# Side-chain replacements in an antibody Fv modelled against a YciI family protein

The target was a YciI family protein from Nevskia, with this sequence: MKHFLVESTYLVPLATLETVRGAHRVYLQAGIDQGMVLCAGPQASGVGGVILVRGDSQETIEAFFASDPYVREGFARYRYVEFKPVLHAPLLADWTGAA

The starting antibody Fv, numbered sequentially along each chain, was: VH: QVQLQESGPGLVAPSQSLSITCTVSGFSLTNRFYNWVRQPPGKGLEWLGMITNSGSTYYNSALKSRLSISKDNSKSQVFLKMNSLHTDDTARYYCARDRYASMRYWGQGTTVTVSS VL: DIVLTQSPASLSASVGETVTITCRASGNIYNYLAWYQQKQGKSPQLLVYYADNLADGVPSRFSGSGSGTQYSLKINSLQPDDFGSYYCQHSFGTITFGGGTKLEIK

Structure prediction before any mutation:
Amino acid sequence: MKHFLVESTYLVPLATLETVRGAHRVYLQAGIDQGMVLCAGPQASGVGGVILVRGDSQETIEAFFASDPYVREGFARYRYVEFKPVLHAPLLADWTGAA
Amino acid sequence: QVQLQESGPGLVAPSQSLSITCTVSGFSLTNRFYNWVRQPPGKGLEWLGMITNSGSTYYNSALKSRLSISKDNSKSQVFLKMNSLHTDDTARYYCARDRYASMRYWGQGTTVTVSS
Amino acid sequence: DIVLTQSPASLSASVGETVTITCRASGNIYNYLAWYQQKQGKSPQLLVYYADNLADGVPSRFSGSGSGTQYSLKINSLQPDDFGSYYCQHSFGTITFGGGTKLEIK
Repeated sequence: MKHFLVESTYLVPLATLETVRGAHRVYLQAGIDQGMVLCAGPQASGVGGVILVRGDSQETIEAFFASDPYVREGFARYRYVEFKPVLHAPLLADWTGAA
Repeated sequence: QVQLQESGPGLVAPSQSLSITCTVSGFSLTNRFYNWVRQPPGKGLEWLGMITNSGSTYYNSALKSRLSISKDNSKSQVFLKMNSLHTDDTARYYCARDRYASMRYWGQGTTVTVSS
Repeated sequence: DIVLTQSPASLSASVGETVTITCRASGNIYNYLAWYQQKQGKSPQLLVYYADNLADGVPSRFSGSGSGTQYSLKINSLQPDDFGSYYCQHSFGTITFGGGTKLEIK
């Protein structure tokens, strides 16, 4: 099990993102329901978003996000940073260590 | 205006391979997903596979071993190849361009008959 | 793989009637559902995307609804041009079409 910070960079104005933001959020909810996505949200600066995610490989994570409306429509570019969660709050033990 | 046009062989013998080209005009291939769909005579629509904007491919699980989808961005073309044809592969074959996780633009389709 | 069960398989109706076609998914598809119309001898045409968004140029008498595993296409006040086949399609993960609904004039 590998863990990633996924950083998105918006390639279009926020008004254009809004046309698919609902579908994007529902897609991330599906990732949460599958135990893949921990959390996600927009950066305070407004230039992109952040998603914490786990999976078998970066290829698996990229395959999942290929169908994310932001990527599928070409509205955002995603960058993948693998990390090892060697420190975590007890609440996150199952997501970060177990599997 | 986005236009898609399929061109294929028309008639193909069983056990041979099928190759169909979808030519796209009005848009670059690099920013959208493309799908292949077929429809046997008198029957419903069957999704075959897709190619993403990055070139990743996904296939109908029942047909995956026989399918290959590719594209050439410089020629604005998407390609379908299907191996080991059977007579029940006779169908009208469509390419379609993705928009909002749906097939927004369709080609007219090309009929492929698999017969000896 | 998620299976779509489309109902009814065929339907007879008169001009001016209101009809509803349903599409049931074997698992949650998160509103990633589209509806298509196909007239005899023509390519399919997109009617609805993301469950309830009407595609450009589609008459407002068409509407989509639903969530989770249950989705519907409603056609108010049928016109002669509305007769043909209708398909639902999900795009959550892989892509699957429903079996179709043939809408015939009564």

All structures and outcomes below come from a structural model and, while plausible, have not been checked by experiment.

## 1. Heavy Phe33Met and Arg99Ile

The replacements heavy Phe33Met and Arg99Ile made predicted binding much weaker than that of the parent, the best design so far. Heavy Phe33 in CDR-H1 had rested against target Arg72, and heavy Arg99 in CDR-H3 had formed a salt bridge with target Glu73. The variant could not be placed reliably. Isoleucine cannot pair with a carboxylate, but losing the aromatic ring may also have mattered.

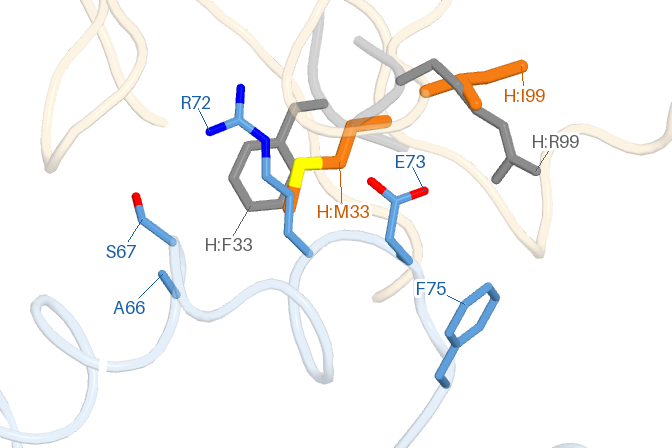
Heavy Phe33Met and Arg99Ile near target Arg72 and Glu73, with old side chains gray, new ones orange and target residues blue. Each close-up shows one of several predicted models, with close polar atoms joined by dashes; some don't hold up in repeat predictions, and the text doesn't count them.

## 2. Heavy Arg99Leu and Tyr100Leu

With heavy Arg99Leu and Tyr100Leu, predicted binding fell far below the parent's. Besides the salt bridge from heavy Arg99, this removed the heavy Tyr100 ring, which had lain against target Val20 and Glu73 while its backbone hydrogen-bonded to Glu73. No dependable binding geometry emerged, suggesting that hydrophobic bulk alone was a poor match for this acidic spot.

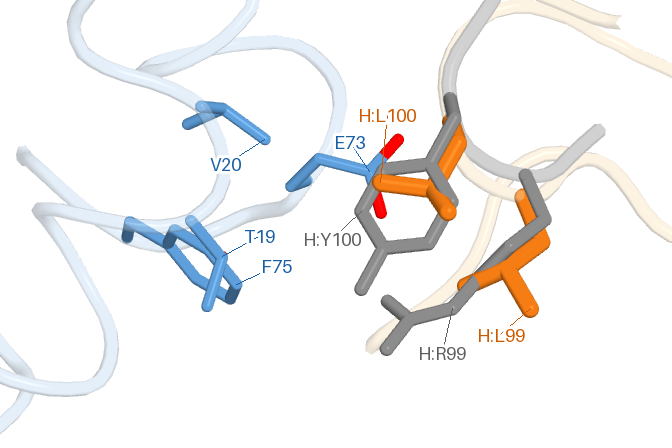
Heavy Arg99Leu and Tyr100Leu near target Val20 and Glu73.

## 3. Heavy Ala101Ser

Heavy Ala101Ser gave stronger predicted binding and became the new parent. This CDR-H3 residue sat against target Arg72 both before and after. A small polar side chain may suit the charged surroundings, but no new hydrogen bond appeared, and the contacts did not explain the gain.

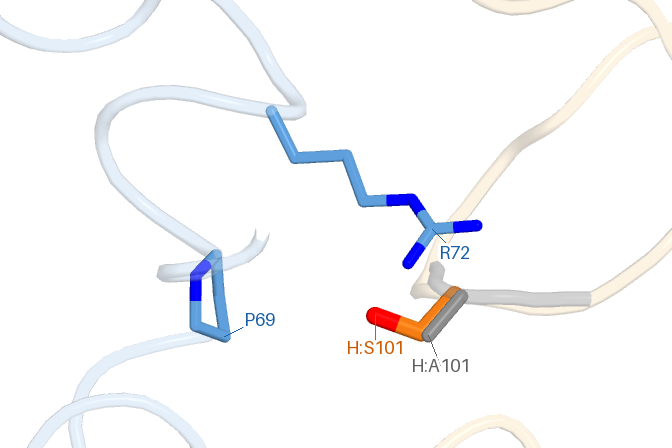
Heavy Ala101Ser beside target Pro69 and Arg72.

## 4. Light Phe92Tyr

Predicted binding was weaker after light Phe92Tyr, and the parent was kept. In CDR-L3, the phenylalanine had packed against target Tyr27 and Ala30. Tyrosine held on to Ala30 and added a hydrogen bond to target Gln34, but lost the packing with Tyr27. The polar contact apparently did not make up for the aromatic one.

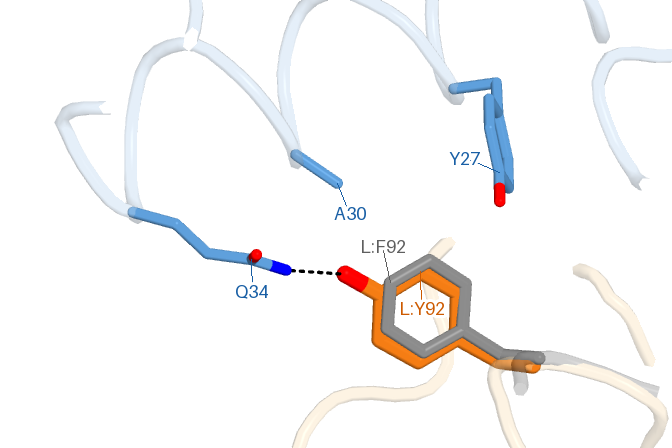
Light Phe92Tyr with target Tyr27, Ala30 and Gln34.

## 5. Heavy Phe33Tyr and Tyr100Gly

Combining heavy Phe33Tyr with Tyr100Gly weakened predicted binding sharply. In the parent, heavy Phe33 lay against target Ala66 and Arg72, and heavy Tyr100 against target Val20 and Glu73. The variant's position on the target was uncertain. Glycine removes a side chain and loosens the backbone, a plausible cause, although the added hydroxyl at heavy position 33 was not tested separately.

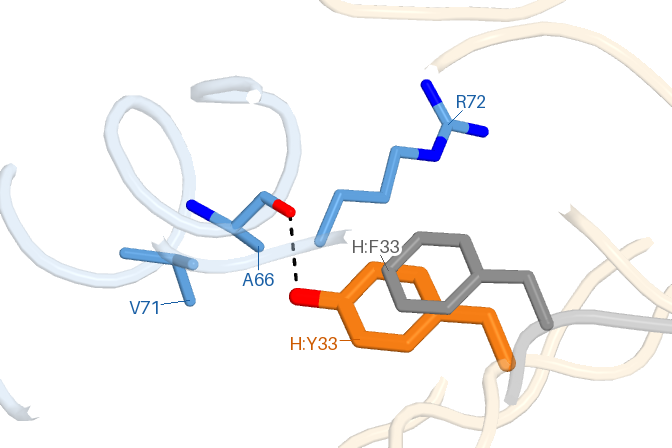
Heavy Phe33Tyr near target Ala66, Val71 and Arg72.

## 6. Heavy Asp98Ile and light Ile95Gly

Heavy Asp98Ile with light Ile95Gly led to weaker predicted binding. Heavy Asp98 in CDR-H3 had packed and formed a salt bridge with target Arg72, despite lying near the like-charged target Glu73. Light Ile95 in CDR-L3 had only grazed Arg72. Neither new residue kept a consistent contact. Heavy Phe33 gained packing with target Val71, and the light Ser91 backbone a hydrogen bond to Arg72, but the lost charge pair probably counted for more.

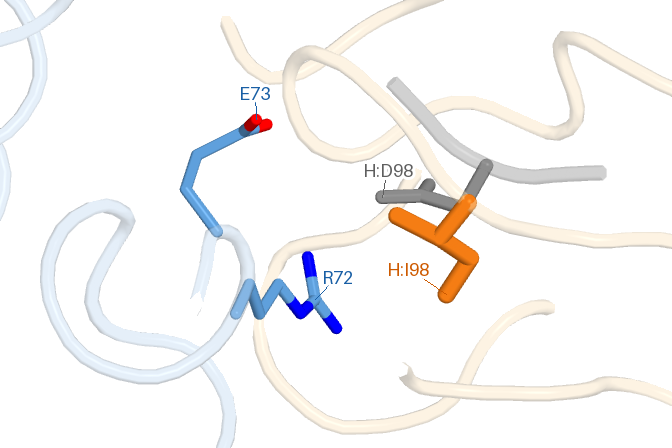
Heavy Asp98Ile beside target Arg72 and Glu73.

## 7. Light Tyr32Phe and Gly93Pro

Light Tyr32Phe and Gly93Pro together strengthened predicted binding, and both were carried forward. Light Tyr32 in CDR-L1 had hydrogen-bonded to the backbone of target Ala23 and packed against target Tyr27 and Pro69. Phenylalanine gave up that bond but extended the packing to target Ala23 and Val26. In CDR-L3, where glycine had made no lasting contact, light Pro93 formed a backbone hydrogen bond to target Ser67.

Heavy Phe33 also reached target Val71, and light Ser91 hydrogen-bonded to target Arg72. A better nonpolar fit, a stiffer loop or both could have accounted for the gain.

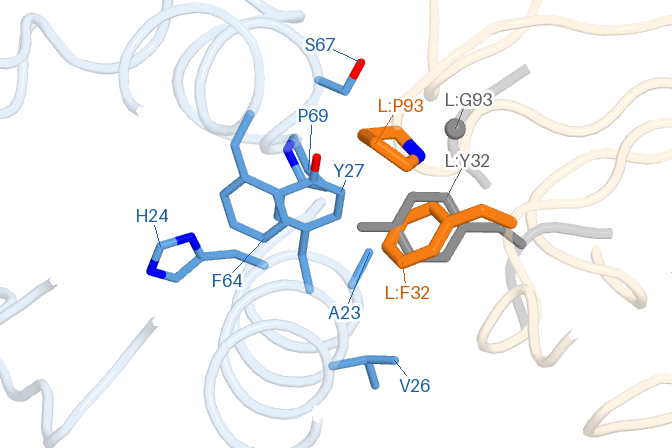
Light Tyr32Phe and Gly93Pro among target Ala23, Val26, Tyr27, Ser67 and Pro69.

## 8. Light Tyr30Thr and Pro93Ala

The pair light Tyr30Thr and Pro93Ala was predicted to bind much more weakly than the parent. Light Tyr30 in CDR-L1 had stretched along target Val26, Ala30 and Asp33, hydrogen-bonding to the last. The shorter threonine only brushed Val26 and Ala30. Light Ala93 kept the backbone bond to target Ser67 and added one to target Tyr27, while light Ser91 lost its bond to target Arg72. The missing tyrosine contacts seemed the likelier cause.

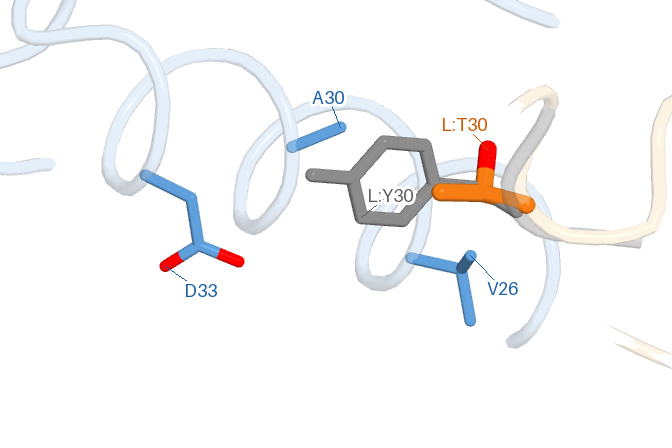
Light Tyr30Thr facing target Val26, Ala30 and Asp33.

## 9. Light Tyr30Asp and Ser91Ala

Far weaker predicted binding followed light Tyr30Asp and Ser91Ala, and the model found no convincing arrangement of the complex. Aspartate replaced the ring that had bonded to target Asp33 with a charge that could repel it. Alanine removed the hydroxyl of light Ser91 in CDR-L3, the residue that had hydrogen-bonded to target Arg72. Their effects could not be separated.

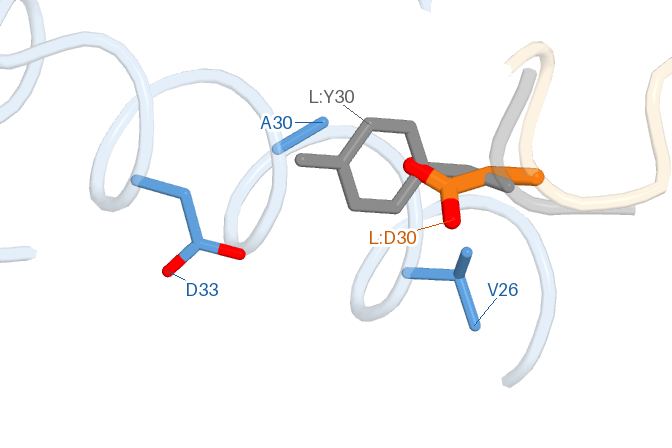
Light Tyr30Asp near target Val26, Ala30 and Asp33.

## 10. Heavy Tyr100Lys and Ser101Tyr

Heavy Tyr100Lys and Ser101Tyr reduced predicted binding greatly. Lysine took away the ring that had covered target Val20 and Glu73. Heavy Ser101 had by now only faintly touched target Ser67, Pro69, Arg72 and Glu73, and a tyrosine may have been too large to fit among them. The variant had no well-defined placement in which to check this.

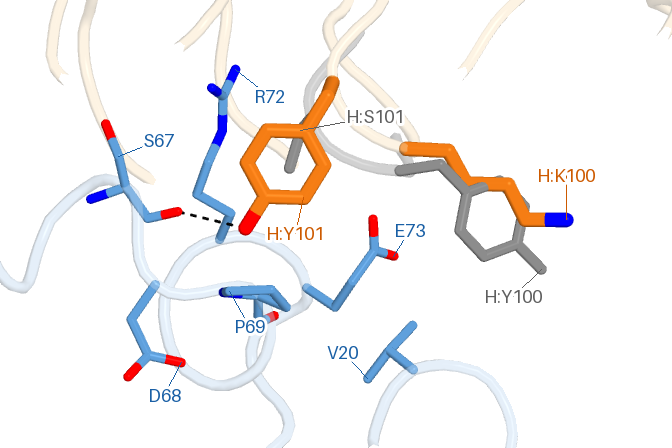
Heavy Tyr100Lys and Ser101Tyr near target Val20, Pro69, Arg72 and Glu73.

## 11. Heavy Asp98Trp

On its own, heavy Asp98Trp made predicted binding far weaker. The aspartate's salt bridge to target Arg72 was no longer possible, and the complex could not be modelled with confidence. Tryptophan can stack on arginine, but this site appeared to prefer a small acid. Crowding may have added to the loss, since the variant with isoleucine in round 6 had suffered less.

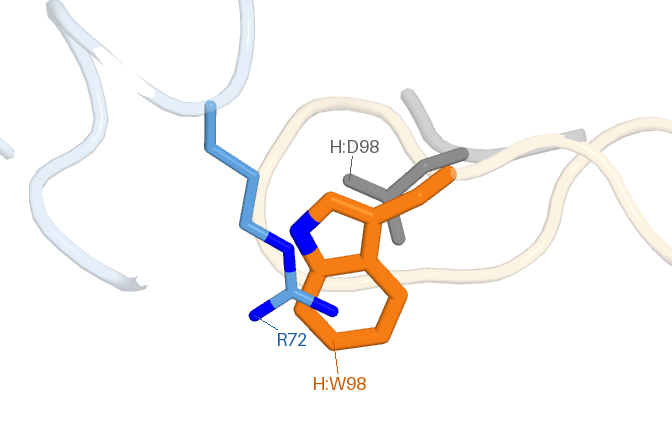
Heavy Asp98Trp beside target Arg72, with the variant overlaid on the parent's pose.

## 12. Heavy Tyr100Ser and light Tyr30Gln

Predicted binding dropped steeply with heavy Tyr100Ser and light Tyr30Gln. The heavy-chain ring had packed against target Val20 and Glu73, and the light-chain ring against target Val26, Ala30 and Asp33. Serine and glutamine can form hydrogen bonds but lack a broad aromatic face, which may explain why no trustworthy pose was found.

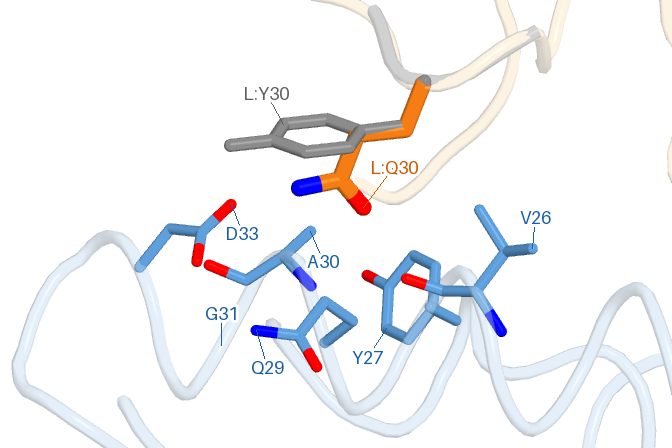
Light Tyr30Gln near target Val26, Ala30 and Asp33, with the variant overlaid on the parent's pose.

## 13. Light Ser91Glu

Light Ser91Glu resulted in weaker predicted binding. Serine had hydrogen-bonded to target Arg72, whereas glutamate packed against it and formed a salt bridge, so the contacts alone did not account for the decline. Arg72 was already paired with heavy Asp98, and another acid nearby may have cost more in repulsion or lost hydration than it returned.

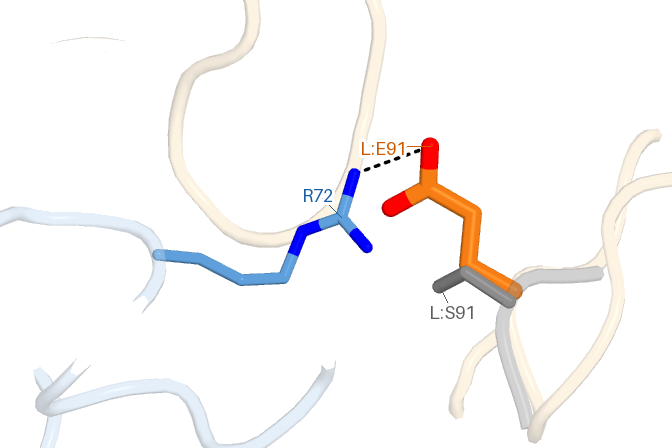
Light Ser91Glu beside target Arg72.

## 14. Heavy Tyr58Trp and Tyr100Arg

The variant carrying heavy Tyr58Trp and Tyr100Arg had weaker predicted binding than the parent. In CDR-H2, tryptophan kept the tyrosine's packing with target Ala63 and Ala66 and extended it to target Glu62. Heavy Arg100 retained the contact with target Val20 and the backbone bond to target Glu73, but no longer packed against Glu73. Heavy Arg99 also lost its salt bridge to that residue. These losses plausibly outweighed the larger ring's reach.

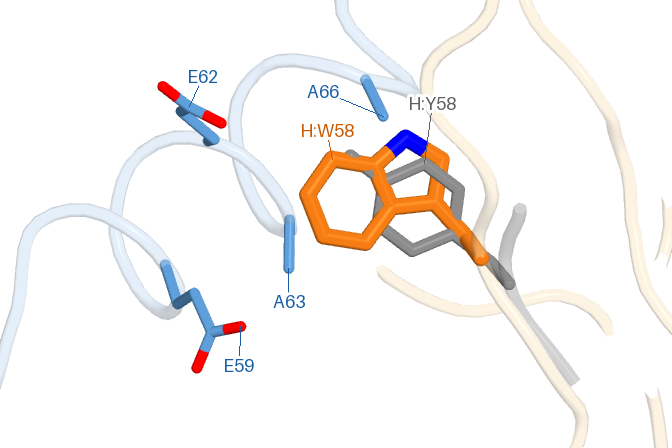
Heavy Tyr58Trp near target Glu62, Ala63 and Ala66.

## 15. Heavy Asn31Asp and light Ile95Thr

Predicted binding was stronger with heavy Asn31Asp and light Ile95Thr, and this variant became the parent. Both positions were marginal to the interface. In CDR-H1, heavy Asn31 had skimmed target Glu73 and Gly74, and aspartate skimmed only Glu73. Light Thr95, like isoleucine, hardly met target Arg72.

Elsewhere, heavy Arg32 gained a salt bridge to Glu73, while light Ser91 lost its hydrogen bond to Arg72. The benefit may therefore have been indirect, and it could not be assigned to either replacement.

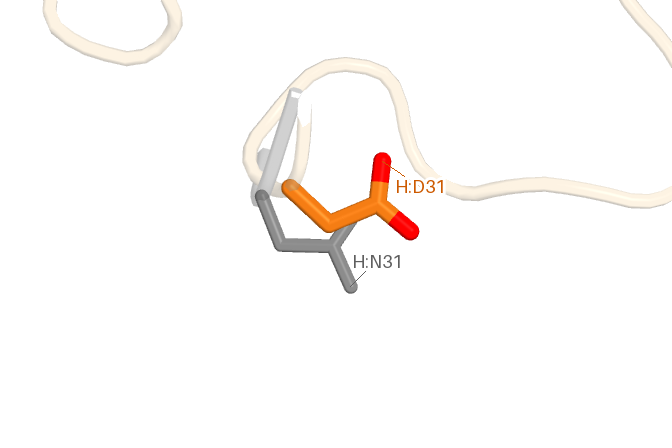
Heavy Asn31Asp, with no target residue close enough to be drawn.

## 16. Light Tyr30Asn

Light Tyr30Asn left predicted binding much weaker. Asparagine still packed against target Val26 but lost target Ala30 and Asp33, including the hydrogen bond. Light Phe92 also lost its packing with target Phe64. Made alone, this replacement supported what rounds 8, 9 and 12 had suggested: the position seemed to need tyrosine's span along the helix as well as its polar tip.

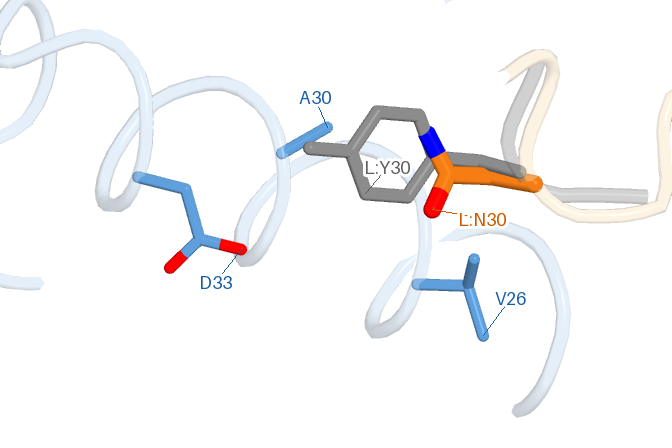
Light Tyr30Asn facing target Val26, Ala30 and Asp33.

## 17. Heavy Asp98Tyr and light Phe92Leu

Heavy Asp98Tyr and light Phe92Leu produced far weaker predicted binding, with no credible placement on the target. Tyrosine removed the acid that had paired with target Arg72, and leucine replaced the ring lying against target Tyr27, Ala30 and Phe64. Given round 11, the bulky residue at heavy position 98 might have been enough, so the effect of leucine remained unknown.

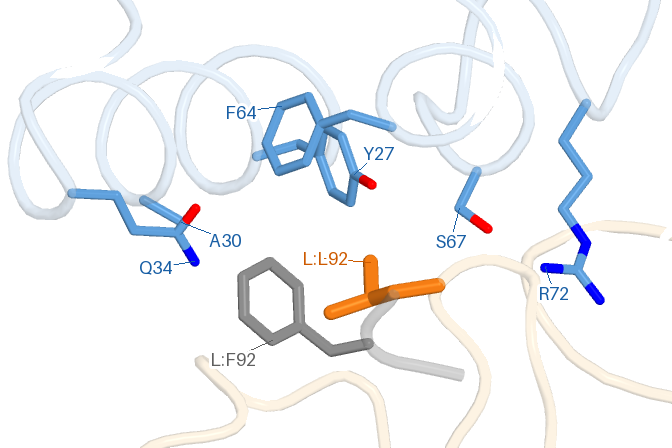
Light Phe92Leu near target Tyr27, Ala30 and Phe64, with the variant overlaid on the parent's pose.

## 18. Heavy Arg99Met and light Tyr50Lys

After heavy Arg99Met and light Tyr50Lys, predicted binding was much weaker than the parent's. Uncharged methionine only grazed target Glu73, where arginine had made a salt bridge. In CDR-L2, the tyrosine's packing against target Ala23 gave way to glancing lysine contacts with target Thr19 and Ala23. Heavy Phe33 also lost target Val71. Both the charge pair and the packing probably contributed.

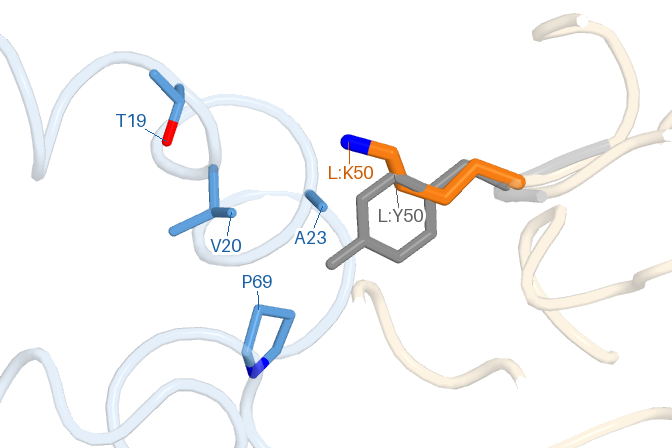
Light Tyr50Lys near target Thr19 and Ala23.

## The best design and what the target favors

The best design was the parent from round 15, carrying heavy Asn31Asp and Ala101Ser and light Tyr32Phe, Gly93Pro and Ile95Thr. Its interface was modelled with confidence, and its predicted binding was much stronger than that of the starting Fv.

Its sequence was: VH: QVQLQESGPGLVAPSQSLSITCTVSGFSLTDRFYNWVRQPPGKGLEWLGMITNSGSTYYNSALKSRLSISKDNSKSQVFLKMNSLHTDDTARYYCARDRYSSMRYWGQGTTVTVSS VL: DIVLTQSPASLSASVGETVTITCRASGNIYNFLAWYQQKQGKSPQLLVYYADNLADGVPSRFSGSGSGTQYSLKINSLQPDDFGSYYCQHSFPTTTFGGGTKLEIK

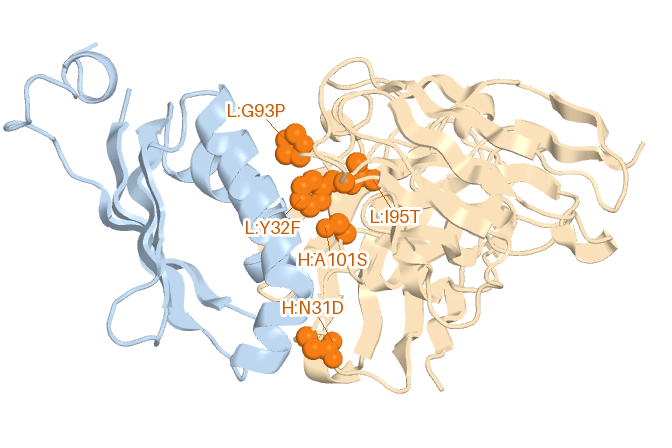
The final complex, with the target pale blue, the binder pale orange and the side chains that differ from the start as orange spheres.

The predictions favored aromatic light-chain residues along the target helix containing Ala23, Val26, Tyr27 and Ala30. The clearest cases were light Tyr30, which also bonded to target Asp33, and light Phe92, which did better without a hydroxyl. Light Phe32 and Tyr50 covered target Ala23, and light Pro93 made a backbone bond to target Ser67, though these positions were changed only in pairs.

At target Arg72 and Glu73, the predictions favored matched charges: heavy Asp98 for the arginine, and heavy Arg32 and Arg99 for the glutamate. Heavy Phe33 packed against target Val71 and Arg72, heavy Tyr100 against target Val20 and Glu73, and heavy Tyr58 against target Ala63 and Ala66. The evidence for keeping Arg99 and these rings also came from paired replacements. A small serine suited heavy position 101.

The changes to avoid, by these predictions, were smaller polar residues at light position 30, hydrophobic or bulky ones at heavy position 98, and an extra acid at light position 91. Every variant lacking heavy Arg99 or Tyr100 also fared worse. An added hydrogen bond or salt bridge did not by itself ensure stronger predicted binding, and the replacements that were kept were modest ones that left the main rings and charge pairs in place.